The target is the phosphoribosylformylglycinamidine synthase subunit PurS from a bacterium of the candidate phyla.

Target sequence: MFKVKIYISLKEGVADPQGITIKNALDSLGYSGVERVRYGKYLQVYLKNSDKKKLQKKIDDMCKKILVNPVIESYEYEIEEVK

Starting nanobody, numbered sequentially along the chain: DVQLVESGGGLVQPGGSLRLSCAASGDISGADRLGWYRQAPGKQRELVATIYSDGSTEYADSVKGRFTISRDNAKNTVYLQMNSLRPEDTAVYYCNALLELRPDAFLRYWGQGTLVTVSS

A model of the two together, with the target as the first chain:
């Protein structure tokens, strides 16, 4: 079985209302020095064993079609074989 | 389709040296960055050294001046020269490559690791 770790974040310059809200909350609680907060997604996708080349294409297709908005987000993923 | 294989680990006395090699089965000459990580028992994996596509390097404070990362694009290989080894350098060392598939899309590859033990 493969565990796919997918790290999704907003591209630079893209507005981030959730990050702004979190920063404002941190400021209100007295945390000094917080310059910026950027909000993102972390996904763990578990897939049955298959050919690793086919797996990479499948994951990239899933990211492009559903998991990631390619206009405003960037992503990085890694594949780990697990039991 | 990249596979990374580390070699050069072993048992060495404090003050000794080792050179780790990471051979890639696919082309890594265009990688955004290449690096070495290590994981000691019971600890989280930590960054040791990075070499970027422009040739610049970064090191963890704990290894600065003792470790040197380098690459040989002709051999598709990344090296870590480790000098003045200490017992706290004992860990499994992992090679890592971050490949840009296209703008804003990256695939990270890990090797299986090589054990370095620094003990008298």
């Amino acid at each position: 079985m493969f565990k796919v770790k997918i790290y999704i974040s907003l591209k630079e310059g893209v507005a981030d209302p959730q990050g702004i809200t979190i920063k404002n909350a941190l400021d209100s609680l007295g945390y000094s020095g917080v310059e910026r907060v950027r909000y993102g997604k972390y996904l763990q996708v578990y897939l049955k064993n298959s050919d690793k080349k086919k797996l990479q294409k499948k994951i990239d297709d899933m990211c492009k079609k559903i998991l990631v908005n390619p206009v405003i987000e960037s992503y990085e993923y890694e594949i780990e074989e697990v039991k | 389709d990249v596979q990374l294989v580390e070699s050069g680990g072993g048992l060495v006395q404090p003050g000794g040296s080792l050179r780790l090699s990471c051979a890639a089965s696919g082309d890594i000459s265009g990688a955004d960055r290449l690096g070495w990580y290590r994981q000691a028992p019971g600890k989280q994996r930590e960054l040791v050294a990075t070499i970027y596509s422009d040739g610049s390097t970064e090191y963890a404070d704990s290894v600065k001046g003792r470790f040197t990362i380098s690459r040989d694009n002709a051999k598709n290989t990344v090296y870590l020269q480790m000098n003045s080894l200490r017992p706290e350098d004992t860990a499994v060392y992992y090679c890592n490559a971050l490949l840009e598939l296209r703008p804003d899309a990256f695939l990270r590859y890990w090797g299986q690791g090589t054990l370095v033990t620094v003990s008298s």

All structures and effects described here are computed predictions, and none has been confirmed by experiment.

The first mutant, L98->H with R108->K in the binder's CDR3 loop, is predicted to bind more weakly than the starting design. Originally, L98 rests against target E76, while R108 forms a salt bridge with E76 and a backbone hydrogen bond with target Y77. The mutant cannot be placed reliably, so the fate of these contacts is unknown, and the starting sequence remains the working design.

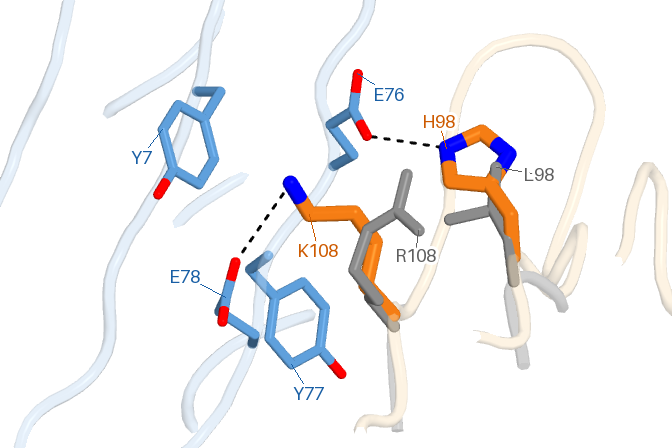
L98->H and R108->K beside target E76, Y77 and E78, with old side chains gray, new ones orange and target residues blue. The close-ups each come from a single predicted structure, whose polar contacts are dashed; the description keeps to bonds found in a majority of the models.

Combining R102->L with F106->M is expected to reduce affinity sharply. R102 pairs with target D60 and hydrogen-bonds to target Y75, while F106 lies against target E76. Leucine can make neither polar interaction, a plausible cost, although the new binding geometry is uncertain.

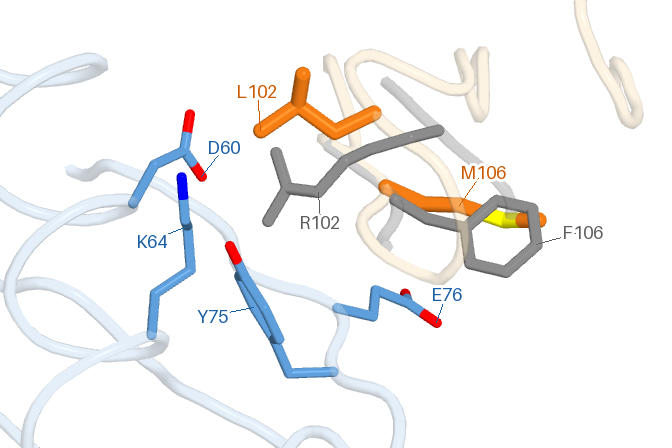
R102->L and F106->M near target D60, K64, Y75 and E76.

L101->F with D104->N is predicted to be helpful. Where leucine touched only target Y77, phenylalanine also reaches D60 and Y75. N104 gives up the salt bridge to target K11 but still contacts K11 and S74 and bonds to the Y75 backbone. Binder R102 and Y109 lose their hydrogen bonds to target Y75 and Q56, respectively. Broader aromatic packing may outweigh these losses, though neither substitution is tested alone. Both enter the working design.

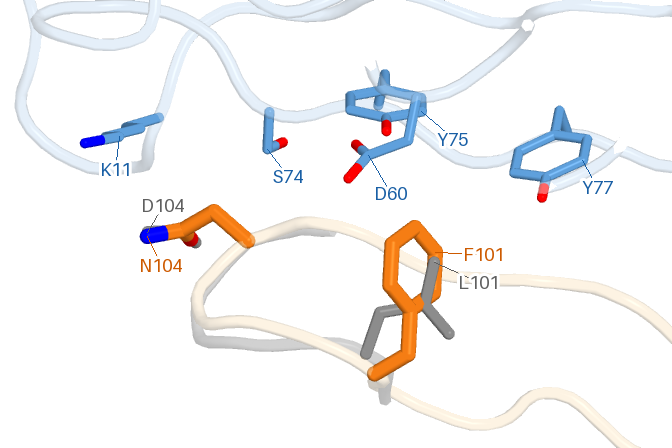
L101->F and D104->N among target K11, D60, S74, Y75 and Y77.

On this background, N104->R with F106->I is computed to be strongly unfavorable. Both original residues hydrogen-bond through their backbones to the target strand containing Y75. No dependable complex emerges, but arginine would bring positive charge toward target K11, which may repel it.

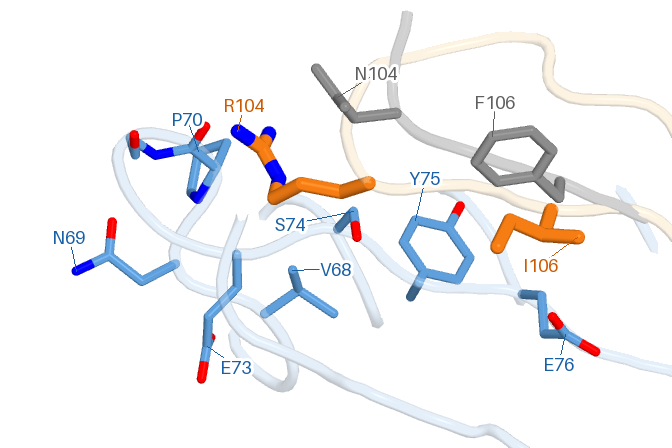
N104->R and F106->I overlaid on the earlier design's pose, near target E73, S74, Y75 and E76.

The mutant carrying L98->E and N104->M is predicted to bind far more weakly. Its placement is unresolved, but glutamate would put a negative charge where leucine meets the acidic target E76. Methionine may also fit poorly where asparagine sits against target K11 and S74.

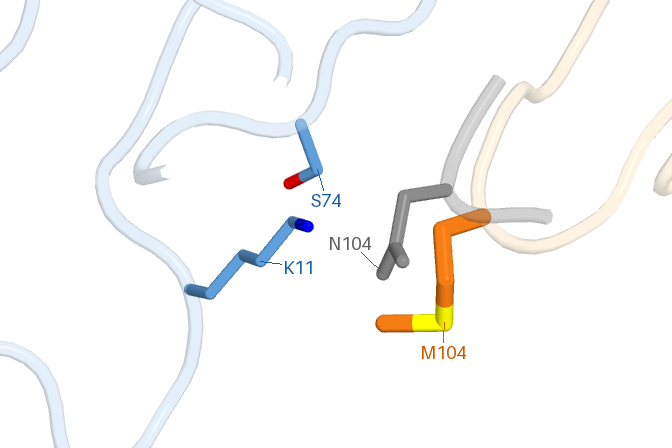
N104->M superimposed on the earlier design's pose, beside target K11 and S74.

A105->F together with F106->Y is predicted to be very harmful. A105 lies against target Y75, and F106 against target E76. The space occupied by alanine's methyl group may be too small for a ring, although without a trustworthy pose the added tyrosine hydroxyl remains suspect too.

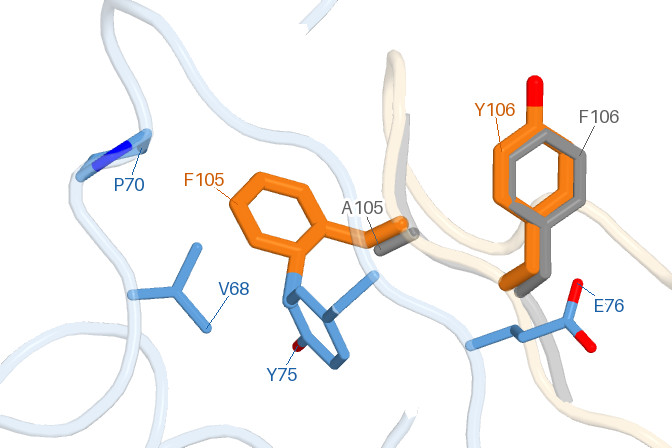
A105->F and F106->Y with target V68, P70, Y75 and E76.

Introducing R102->N and F106->R is expected to reduce affinity greatly. Neutral asparagine cannot reproduce the salt bridge to target D60. Arginine at 106 could in principle pair with target E76, but the model finds no convincing arrangement to support this.

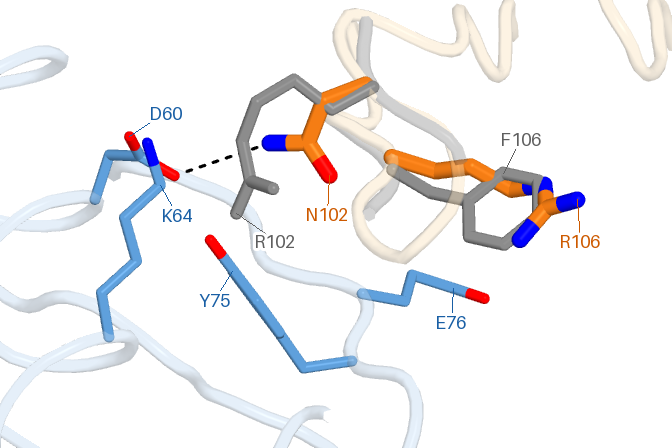
R102->N and F106->R near target D60, K64, Y75 and E76.

F101->R with R108->H is computed to be highly unfavorable. The pair removes the ring lying on target Y75 and Y77 and gives target E76 a shorter, mostly neutral partner. Either loss could matter, and the new contacts cannot be assigned.

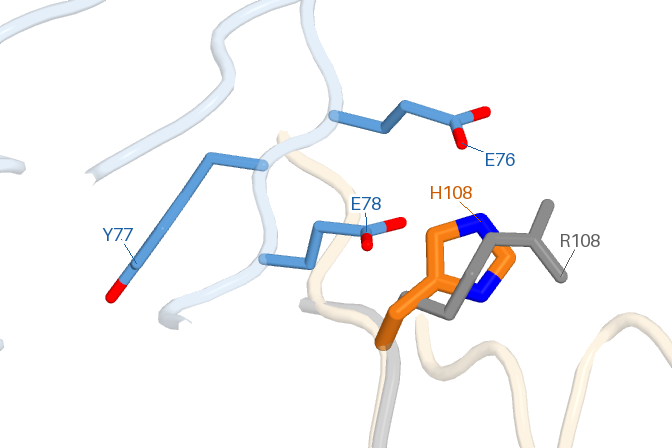
R108->H laid over the earlier design's pose, beside target E76, Y77 and E78.

With F101->W and N104->R, the nanobody is predicted to bind much more weakly. Tryptophan may be too large for the phenylalanine site at target D60, Y75 and Y77, and arginine again risks repulsion from target K11. Both readings are tentative, since the mutant has no well-defined pose.

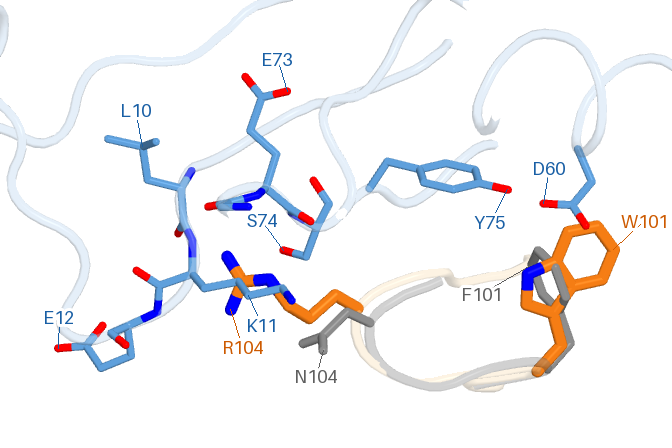
F101->W and N104->R placed on the earlier design's pose, near target K11, D60, S74 and Y75.

The pair F101->N and Y109->I is predicted to be harmful. Asparagine only grazes target Y77 and no longer reaches D60 or Y75, while isoleucine loses tyrosine's marginal contact with target Q56. Binder R102 regains its hydrogen bond to target Y75, apparently too little to offset the lost packing.

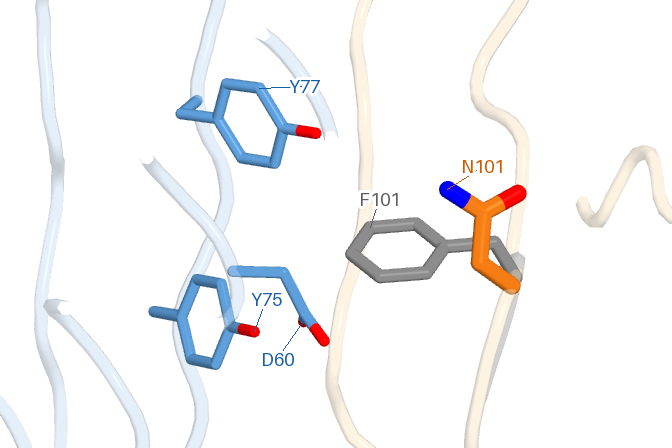
F101->N beside target D60, Y75 and Y77.

A105->L with F106->L is expected to reduce affinity substantially. The original side chains meet target Y75 and E76, respectively, and their replacements cannot be located with confidence. Crowding at 105 or loss of the flat ring at 106 could be responsible.

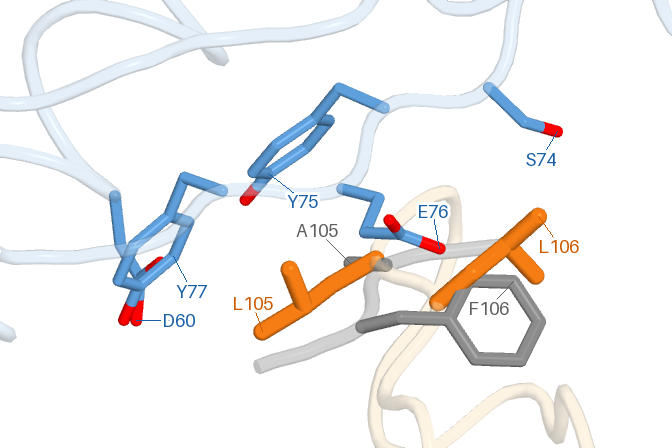
A105->L and F106->L along target S74, Y75, E76 and Y77.

The reversion F101->L, made with A105->V, is computed to be unfavorable. Leucine retains only target Y77, whereas valine preserves alanine's contact with target Y75. Binder R102 recovers its hydrogen bond to Y75 but stops touching target K64. The smaller footprint at 101 is a likely contributor.

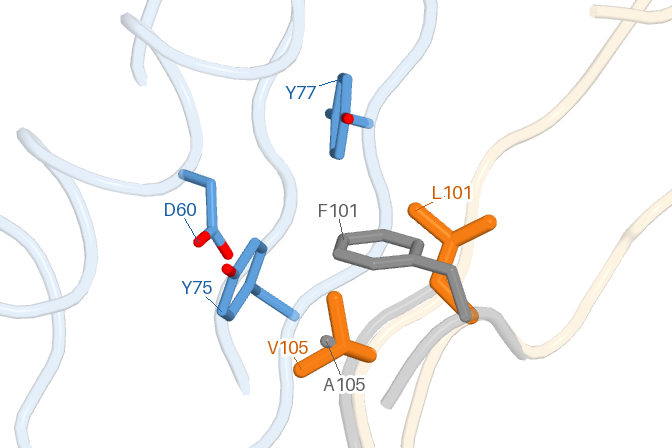
F101->L and A105->V with target D60, Y75 and Y77.

L98->I plus R108->L is predicted to be severely harmful. Both original residues contact target E76, and R108 also lies against target E78. The mutant's orientation is uncertain, but leucine offers no charge to complement this acidic patch, which may explain the loss.

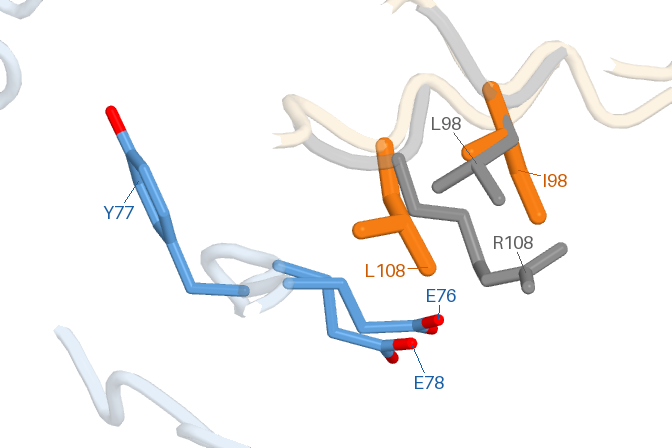
L98->I and R108->L overlaid on the earlier design's pose, near target E76, Y77 and E78.

A mutant bearing R102->A and L107->Y is predicted to bind far more weakly. Alanine loses the salt bridge to target D60 and makes no lasting contact. Tyrosine keeps target Y77 but exchanges Q56 for E78 and I79, and this new packing does not appear to compensate.

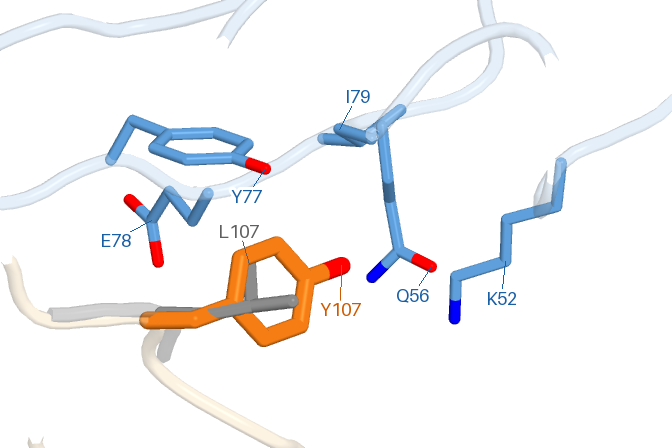
L107->Y among target Q56, Y77, E78 and I79.

N104->T with R108->K is computed to be strongly unfavorable. Threonine still touches target K11 and S74, lysine still pairs with target E76 and rests on E78, and both backbone hydrogen bonds persist. The contacts do not explain the result.

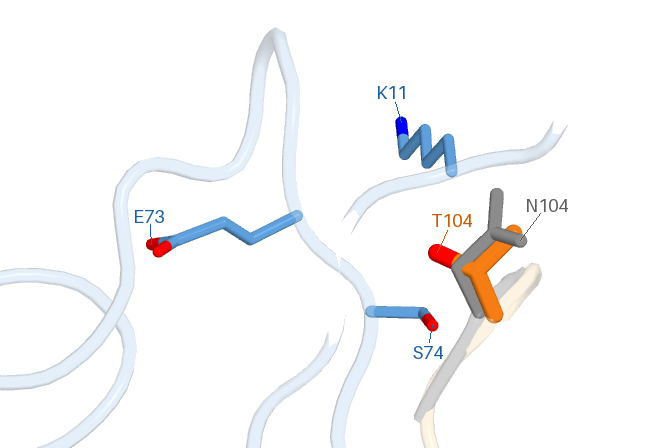
N104->T beside target K11, E73 and S74.

N104->H with L107->I is expected to enhance affinity. Histidine keeps the contacts with target K11 and S74 and the backbone bond to Y75, while isoleucine, like leucine, meets target Q56 and Y77. These unchanged partners leave the gain unexplained, though either side chain might fit more closely. Both substitutions join the working design.

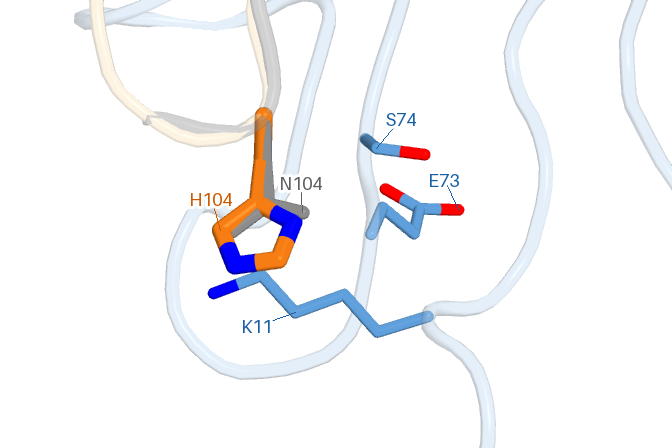
N104->H beside target K11, E73 and S74.

Pairing F106->S with the reversion I107->L is predicted to be harmful. Serine maintains the backbone bonds to target Y75 and Y77 and still touches E76, and leucine keeps isoleucine's partners. Side-chain shape may matter at either position, but the contacts reveal no cause.

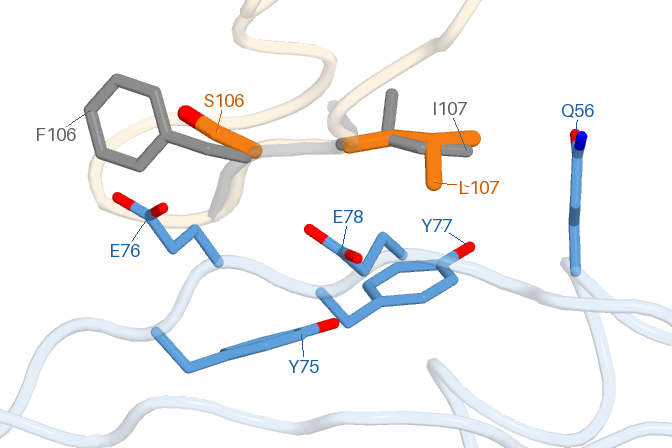
F106->S and I107->L near target Q56, Y75, E76 and Y77.

F101->Y with Y109->A is expected to reduce affinity markedly. Tyrosine adds hydrogen bonds to target D60 and Y75 but no longer packs against Y75, to which binder R102 bonds again. Alanine loses a faint contact with target Q56. The polar bonds may be a poor exchange for ring packing, or Y109 may help support the loop.

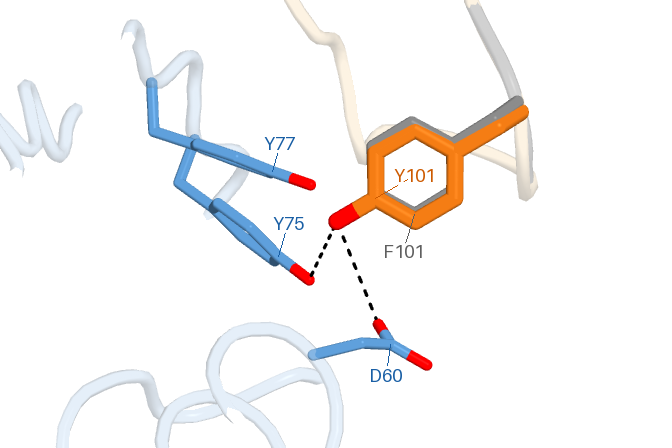
F101->Y with target D60, Y75 and Y77.

The best design overall carries L101->F, D104->H and L107->I. It is predicted to bind much more tightly than the starting nanobody, with moderate confidence in the modelled interface.

Final sequence: DVQLVESGGGLVQPGGSLRLSCAASGDISGADRLGWYRQAPGKQRELVATIYSDGSTEYADSVKGRFTISRDNAKNTVYLQMNSLRPEDTAVYYCNALLEFRPHAFIRYWGQGTLVTVSS

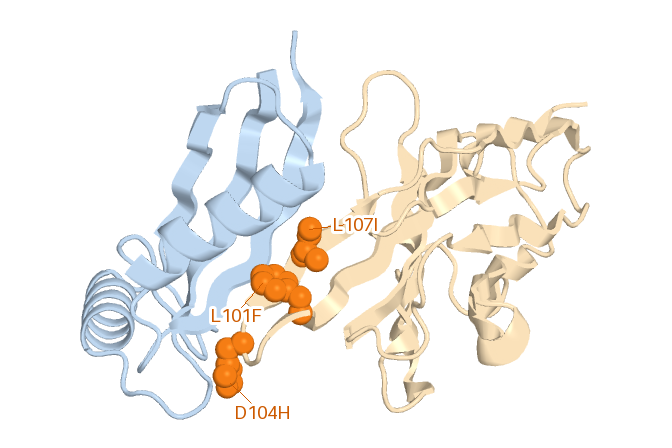
The final complex, with the target pale blue, the binder pale orange and side chains that differ from the start as orange spheres.

The predictions favor a CDR3 that runs along the target strand, with the backbones of binder residues 104, 106 and 108 bonded to target Y75 and Y77. Around this pairing, they favor phenylalanine at 101 across target D60, Y75 and Y77, and arginines at 102 and 108 opposite target D60 and E76. Histidine at 104, against target K11 and S74, and isoleucine at 107, against target Q56 and Y77, are favored as a pair. The binder also keeps a small A105 on target Y75, nonpolar L98 and F106 on target E76, and a hydrogen bond from framework W110 to target E78.

The predictions argue against replacing either arginine, enlarging 105, exchanging F106 or L98, putting a polar group at 101, or placing a long, flexible side chain at 104. Because every mutant changes two residues, these single-position preferences remain inferences.